Q: The target is a bacterial putative zinc ribbon domain-containing protein.

Target sequence: MEEKICQSCGMNMKSAEDFGTNADGTRNEEYCIYCYQNGTFTRDVTMEEMVETNLEYLDHWNKETGNNFTPDEARPMLREFLSILKRWNKE

Starting nanobody, numbered sequentially along its chain: EVQLVESGGGVVQPGRSLRLSCAASGFTVSDNYMHWVRQAPGKGLEWIGYIGQEGRTYYNPSLKSLVTISRDDSTNTLYLQMNSLRAEDTAIYYCAKSKYPFSLISGFDYLDYWGKGTLVTVSS

Here is the predicted structure of the unmutated complex.
């Protein structure tokens, strides 16, 4: 089975417990448990607020990948990433 | 099936330029995010950059002035141009693909398929 990425925060959903829940309690295949529960989003945030949440992982990512992005350098890349996810894509 | 085959590696002198190729089959490079990653002997993986579906590129800031990623959609081929090569650029160079741009949360985990790599040795 191909890996799925949360269409809100970008997290890989690798295990059954990573997936969110629909209103009827069934597994949601598009959003993770931290973003989507009982058929609704758990937080009312903007895409830019989600960008700032992703930036909390920047130091870890730089270390793992041999990079040294500053937050300002990473923001355009994160905006491109999040903007194609279903929650943030207006199309 | 998806395949990625890197080529163009070899021994080069410091200060020279080199272009690596990545021939793709089983998918269309312009429908994906295409990445270059390298690994120097005894070191971890280092992400070099990617080229996105509309041709936008992002690079490792430490390498930005030295590398260019491009693609040729008619031949379904990805390229890495490297200039002013130094001994520390000695590495196995991999191409890889993903459905999404590079994610800070997921790191290398969302790179679906990797080539086998091509060795570049920068030596006198």
């Amino acid at each position: 089975m191909e890996e799925k990425i949360c269409q809100s925060c970008g997290m890989n959903m690798k295990s059954a417990e990573d997936f969110g829940t629909n209103a009827d309690g069934t597994r949601n295949e598009e959003y993770c448990i931290y973003c989507y529960q009982n058929g609704t989003f758990t937080r009312d945030v903007t895409m830019e607020e989600m960008v700032e949440t992703n930036l909390e992982y920047l130091d870890h990512w730089n270390k793992e990948t041999g990079n040294n992005f500053t937050p300002d350098e990473a923001r355009p890349m994160l905006r491109e990433f999040l903007s194609i996810l279903k929650r943030w894509n207006k199309e | 099936e998806v395949q990625l085959v890197e080529s163009g590696g070899g021994v080069v002198q410091p200060g020279r330029s080199l272009r690596l190729s990545c021939a793709a089959s089983g998918f269309t490079v312009s429908d994906n995010y295409m990445h270059w990653v390298r690994q120097a002997p005894g070191k971890g993986l280092e992400w070099i950059g990617y080229i996105g579906q509309e041709g936008r590129t992002y690079y490792n800031p430490s390498l930005k002035s030295l590398v260019t990623i491009s693609r040729d959609d008619s031949t379904n081929t990805l390229y890495l141009q490297m200039n002013s090569l130094r001994a520390e650029d000695t590495a196995i160079y991999y191409c890889a693909k993903s459905k999404y741009p590079f994610s800070l949360i997921s790191g290398f985990d969302y790179l679906d398929y990797w080539g086998k790599g091509t060795l570049v040795t920068v030596s006198s």

A: All structures and outcomes here come from comparing computed models, not from measurements.

Q: What do the binder substitutions Y59→V, F102→M and S103→Y do?

A: They are predicted to be neutral, so the starting design remains the running best. M102 keeps phenylalanine's contacts with target W61 and M77, and position 59 stays peripheral. Y103 adds hydrogen bonds to the target backbone at G10, M11 and N12, but binder R56 loses its salt bridge to target E80, perhaps offsetting that gain.

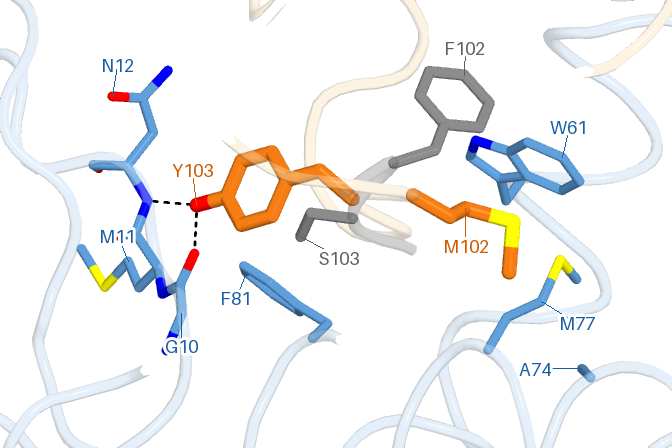
S103→Y and F102→M, with old side chains in gray, new ones in orange, and target residues including G10, N12, W61 and M77 in blue. The close-ups each come from a single predicted structure, whose polar contacts are dashed; the discussion ignores those that don't recur across predictions.

Q: What about Y100→M, P101→W and L104→M?

A: The calculation strongly disfavors this variant and cannot place it reliably. In the running best, Y100 lies against target I5, F81, I84 and L85, P101 against E80 and F81, and L104 against L55, L58, W61 and L78. Disturbing so much largely hydrophobic packing at once may be the cause.

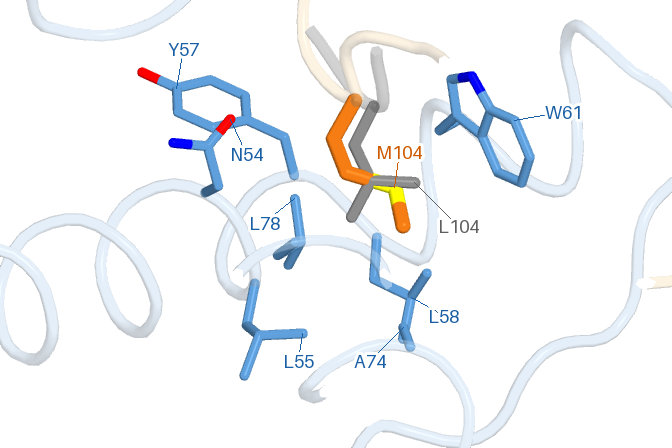
L104→M near target L55, L58, W61 and L78.

Q: And L104→I, D109→F and Y110→S?

A: The modelled interface is about as good as before, and nothing carries forward. I104 still meets target W61 and L78. F109 trades a salt bridge with target K14 for contact with E3 and N12, while Y110 has little contact to lose.

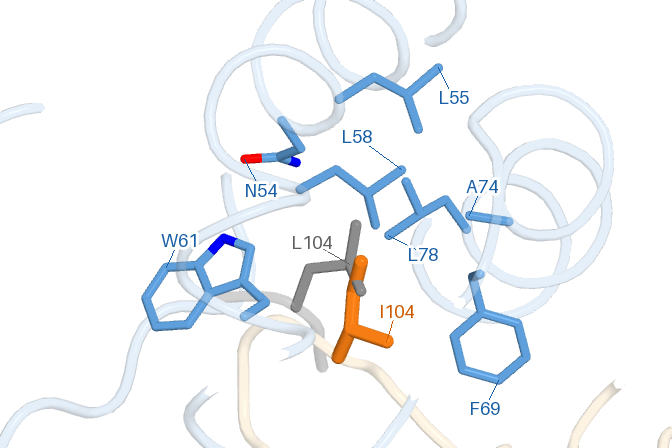
L104→I near target L58, W61, F69 and L78.

Q: How does R56→K with S103→E fare?

A: It is predicted to weaken binding. The original residues form a salt bridge with target E80 and rest against target F81, respectively. A negative charge beside that ring may be unwelcome, but the variant's placement is too uncertain to tell.

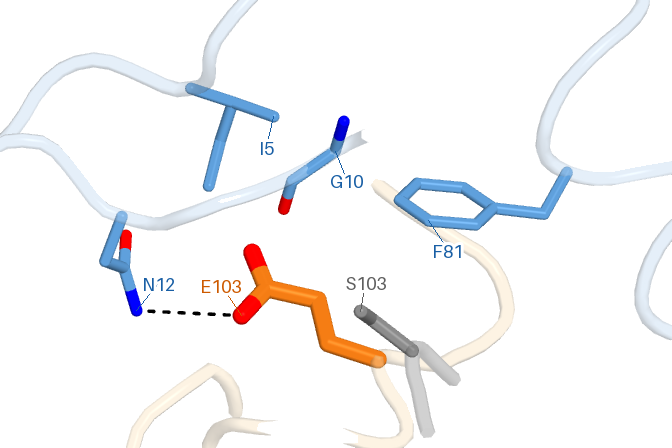
S103→E near target G10, N12 and F81.

Q: What happens with S98→A and I105→G?

A: The pair is predicted to be neutral and is not kept. Position 98 has no consistent partner either way. Glycine gives up isoleucine's packing against target M11, N54 and Y57, while the backbone of binder G107 gains a possibly compensating hydrogen bond to target E64.

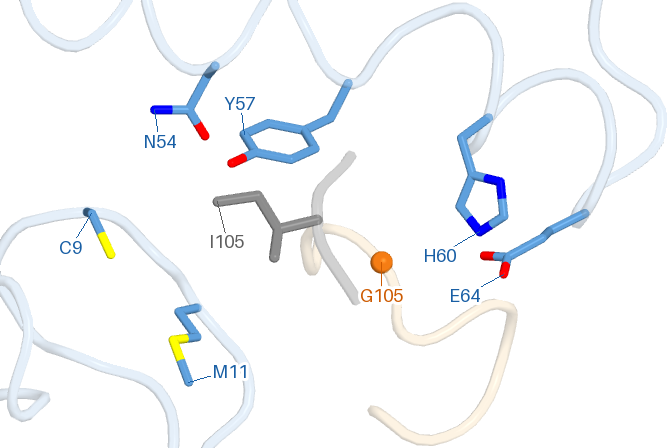
I105→G near target M11, N54, Y57 and E64.

Q: And F102→N with F108→S?

A: This variant is predicted to bind more weakly, with no dependable binding geometry. F102 ordinarily contacts target W61 and M77, and F108 covers target T65. Small polar side chains probably replace those nonpolar surfaces poorly.

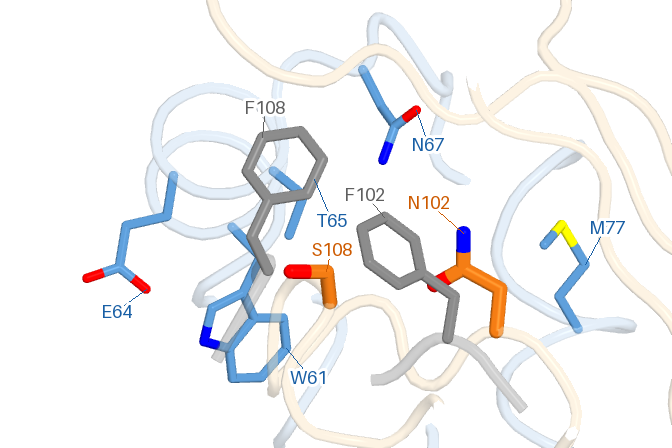
F102→N and F108→S near target W61, T65 and M77.

Q: What about F102→P with L104→F?

A: The modelled interface improves, and this becomes the running best. F104 retains leucine's contacts with target L58, W61 and L78, loses L55, and reaches Y57, A74 and M77. The smaller P102 still touches target M77. The ring at 104 may fill this hydrophobic patch better beside a compact neighbor, though neither substitution is tested alone.

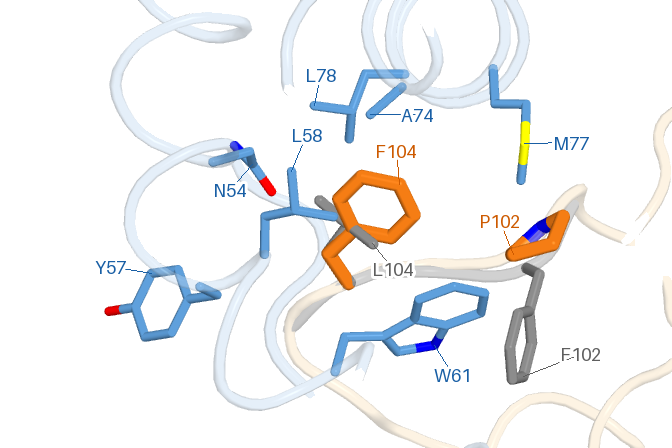
L104→F and F102→P near target Y57, W61, A74 and M77.

Q: From there, what do Y100→W and F104→Q do?

A: They are predicted to be highly deleterious, and no trustworthy complex emerges. Glutamine puts a polar amide where phenylalanine sits among target L58, W61 and L78, and tryptophan may fit poorly in tyrosine's place by target F81 and I84. Either could be responsible.

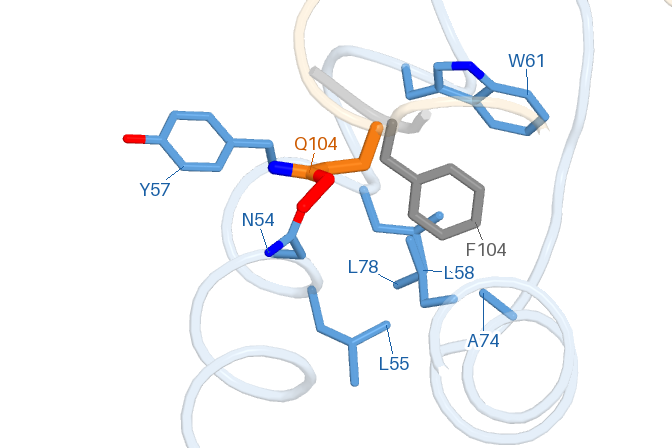
F104→Q near target Y57, L58, W61 and L78.

Q: And Y58→F with F104→I?

A: The calculation favors the pair, and both enter the running best. Binder F58 keeps tyrosine's contacts with target P76 and M77, nonpolar partners that may have no use for a hydroxyl. I104 covers less than phenylalanine but holds target L58, W61 and L78. Meanwhile, the backbones of binder S103 and S106 gain hydrogen bonds to target N54 and W61, suggesting that the loop settles differently.

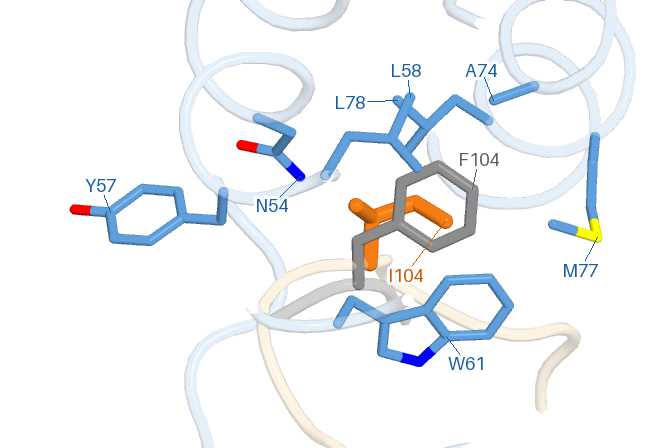
F104→I near target L58, W61, M77 and L78.

Q: How do Y33→N, Y50→R and Y100→L fare?

A: Binding is predicted to weaken greatly, and the nanobody's position becomes uncertain. Binder Y33 and Y50 both donate hydrogen bonds to target E80 in the running best, while Y100 covers the patch around target F81. Losing these rings together probably removes both polar and hydrophobic support.

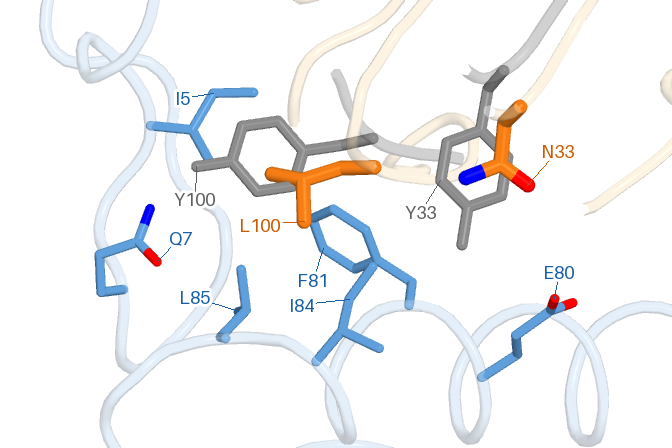
Y100→L and Y33→N near target I5, E80, F81 and I84.

Q: What about F58→Y with P102→F?

A: The modelled interface deteriorates. Y58 keeps the same partners, and F102 adds target L78 to W61 and M77. However, the hydrogen bonds from binder Y33 to target E80 and binder S103 to target N54 disappear, so the extra bulk may shift the surrounding loops.

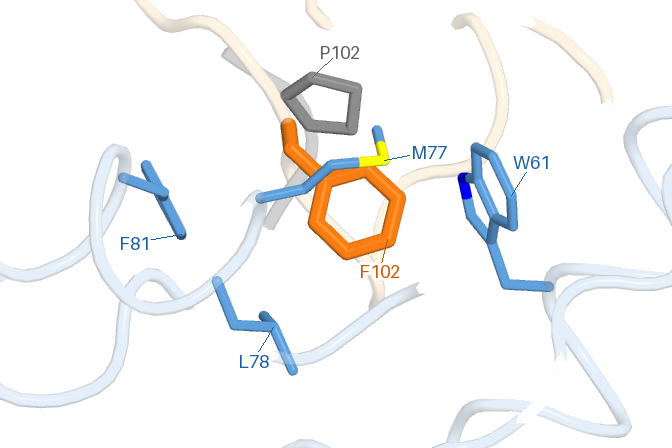
P102→F near target W61, M77, L78 and F81.

Q: And Y100→W with S103→F?

A: This variant is predicted to bind far more weakly. W100 still reaches target I5, F81, I84 and L85, but F103 loses serine's backbone hydrogen bond to target N54 and only grazes F81. Binder I105 also leaves target G10 and N54, suggesting that the larger rings unsettle the loop.

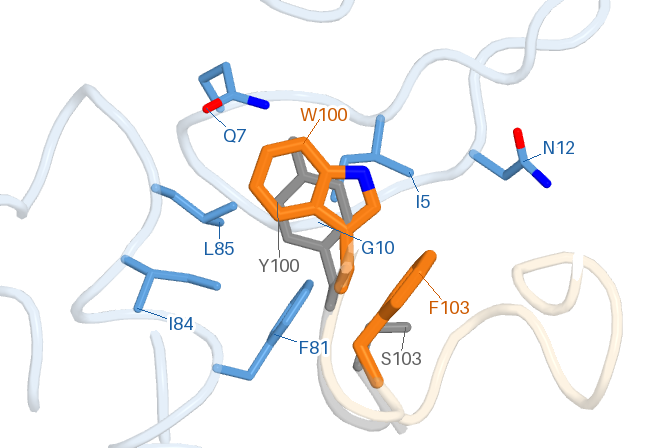
Y100→W and S103→F near target I5, F81, I84 and L85.

Q: What comes of Y33→Q, Y100→F and D109→Y?

A: They are strongly disfavored by the calculation. F100 preserves tyrosine's hydrophobic contacts, but Q33 loses the hydrogen bond to target E80, and Y109 replaces the salt bridge to target K14 with packing against N12 and K14. The polar losses may contribute, although other variants tolerate them.

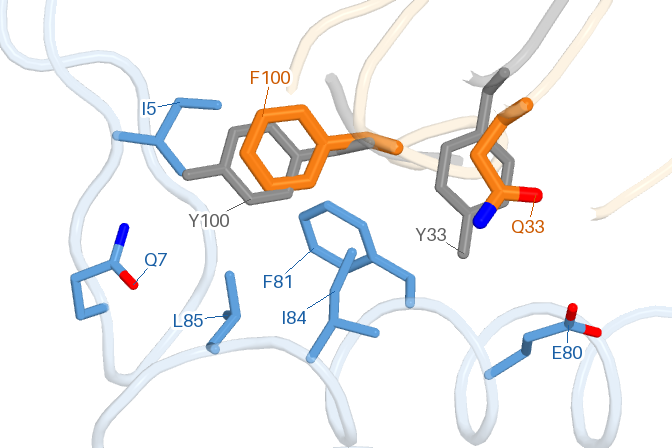
Y100→F and Y33→Q near target I5, E80, F81 and I84.

Q: And S103→G with I105→G?

A: The pair is predicted to be deleterious. Position 103 loses its hydrogen bond to target N54 and most contact with F81, while position 105 leaves target C9, G10, M11, N54 and Y57. Since I105→G appears in an earlier neutral variant, the cost may lie in losing serine or in the flexibility of two nearby glycines.

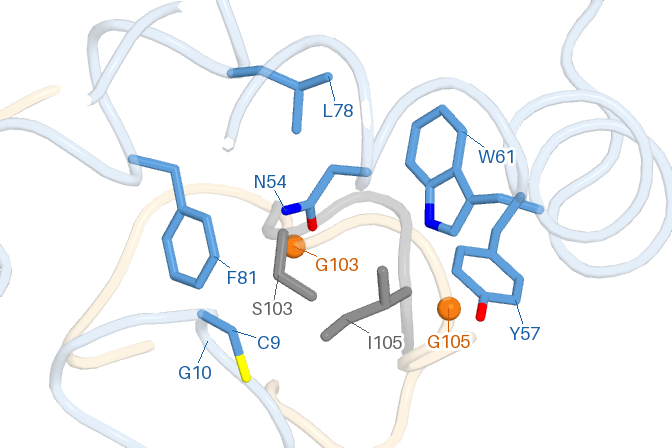
I105→G and S103→G near target G10, N54, Y57 and F81.

Q: What do R56→F, Y59→L and D109→Y do?

A: The modelled interface deteriorates sharply. Binder positions 56 and 59 make little contact before or after. Y109 again gives up the salt bridge to target K14, and the loop's backbone hydrogen bonds to target N54 and W61 vanish. These changes do not fully explain so large a decline.

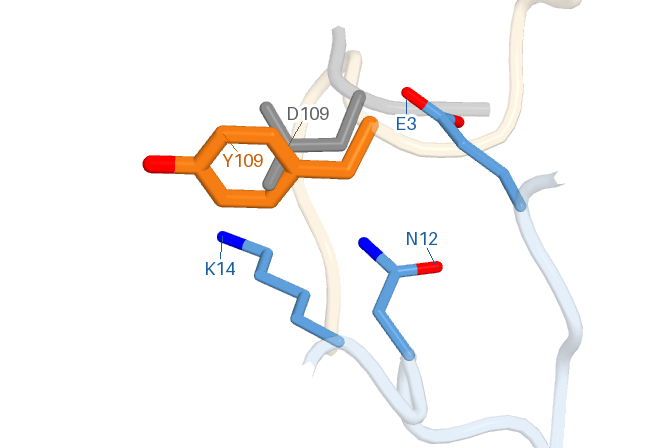
D109→Y near target E3, N12 and K14.

Q: How about I104→F, I105→G and Y110→F?

A: Together they are predicted to strengthen binding, giving a new running best. F104 regains target Y57, A74 and M77. G105 exchanges side-chain packing for a backbone hydrogen bond to target H60, and F110 meets target W61, whereas tyrosine has no steady partner. Glycine may let the loop bring both rings against W61, but the credit belongs to the combination.

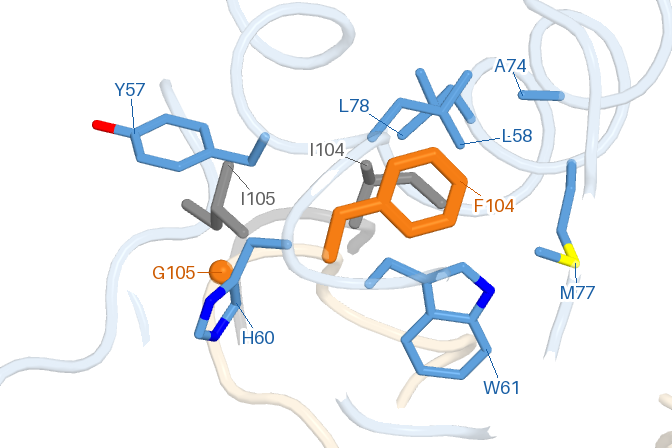
I104→F and I105→G near target Y57, H60, W61 and M77.

Q: And P102→F with F110→Y?

A: Much weaker binding is predicted. F102 adds target L78 and F81, but Y110 leaves target W61 and only skims E3, and binder K99 loses a salt bridge to target E2. The hydroxyl may be poorly accommodated beside W61, or the loop may need proline's rigidity.

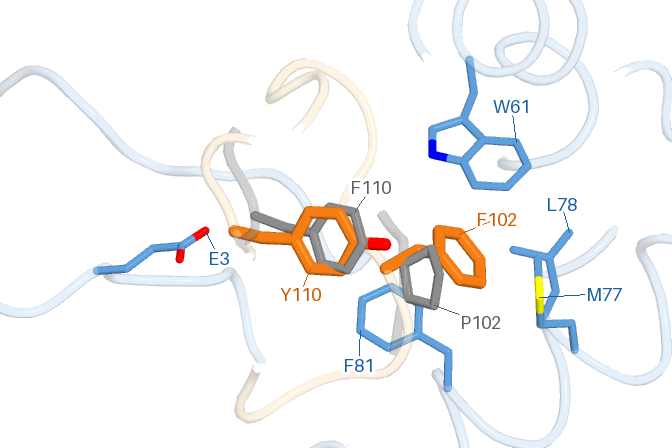
P102→F and F110→Y near target E3, W61, M77 and F81.

Q: What happens with S103→T and F110→L?

A: The calculation disfavors them. T103 keeps contact with target F81, but L110 lies against target I5 instead of W61, and binder P102 loses target M77. Binder D109 recovers its salt bridge to target K14, apparently without making up for the lost packing.

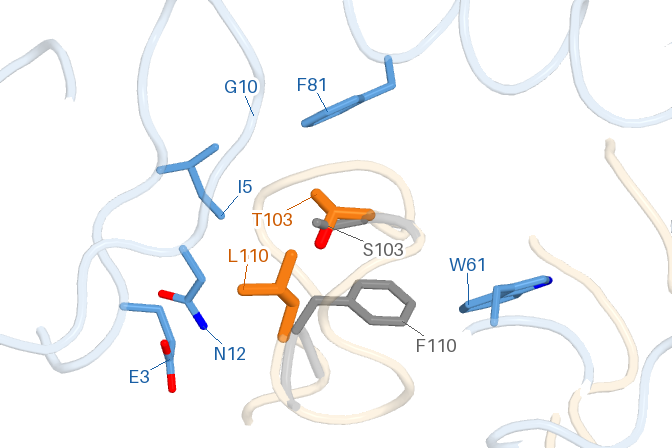
S103→T and F110→L near target I5, W61 and F81.

Q: And Y100→R with P101→Q?

A: They are predicted to be severely deleterious, leaving no credible arrangement of the complex. In the running best, Y100 hydrogen-bonds to target Q7 and, together with P101, covers target F81 and I84. Flexible charged or polar side chains are probably a poor match for that hydrophobic surface.

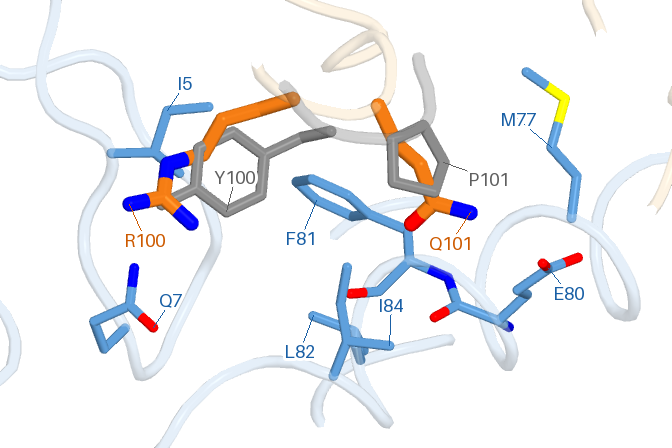
Y100→R and P101→Q near target Q7, E80, F81 and I84.

Q: Which design is best overall?

A: The one carrying Y58→F, F102→P, L104→F, I105→G and Y110→F. It is predicted to bind far more tightly than the starting nanobody, and its interface is modelled with confidence.

Its sequence: EVQLVESGGGVVQPGRSLRLSCAASGFTVSDNYMHWVRQAPGKGLEWIGYIGQEGRTFYNPSLKSLVTISRDDSTNTLYLQMNSLRAEDTAIYYCAKSKYPPSFGSGFDFLDYWGKGTLVTVSS

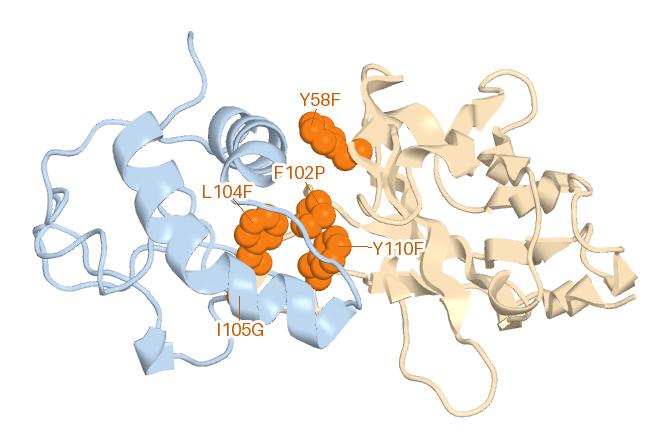
The whole final complex, with the target in pale blue, the binder in pale orange, and side chains that differ from the start as orange spheres.

Q: What does this target want from a binder?

A: The predictions favor hydrophobic coverage of two neighboring patches by the binder's CDR3 loop. At the first, binder Y100 covers target I5, F81, I84 and L85 and hydrogen-bonds to Q7, with binder P101 alongside. Every variant replacing Y100 is strongly disfavored, although each also carries other substitutions.

At the second, around target L58, W61, M77 and L78, they favor a hydrophobic residue at binder position 104. Leucine and isoleucine are accommodated, but the best combination uses phenylalanine, with proline at 102, serine at 103, glycine at 105 and another phenylalanine at 110 against target W61.

Outside that loop, the favored design has binder F58 against target P76 and M77, and binder Y50 hydrogen-bonded to target E80. The binder's framework residues W47, N60, P61 and S62 engage the target stretch from T65 to F69, though no variant tests them.

The predictions argue against small polar or charged replacements for the binder's hydrophobic contacts, against restoring phenylalanine at 102 once proline is there, and against giving up F110 in the final loop. Because the substitutions always come in groups, these preferences are best supported as combinations.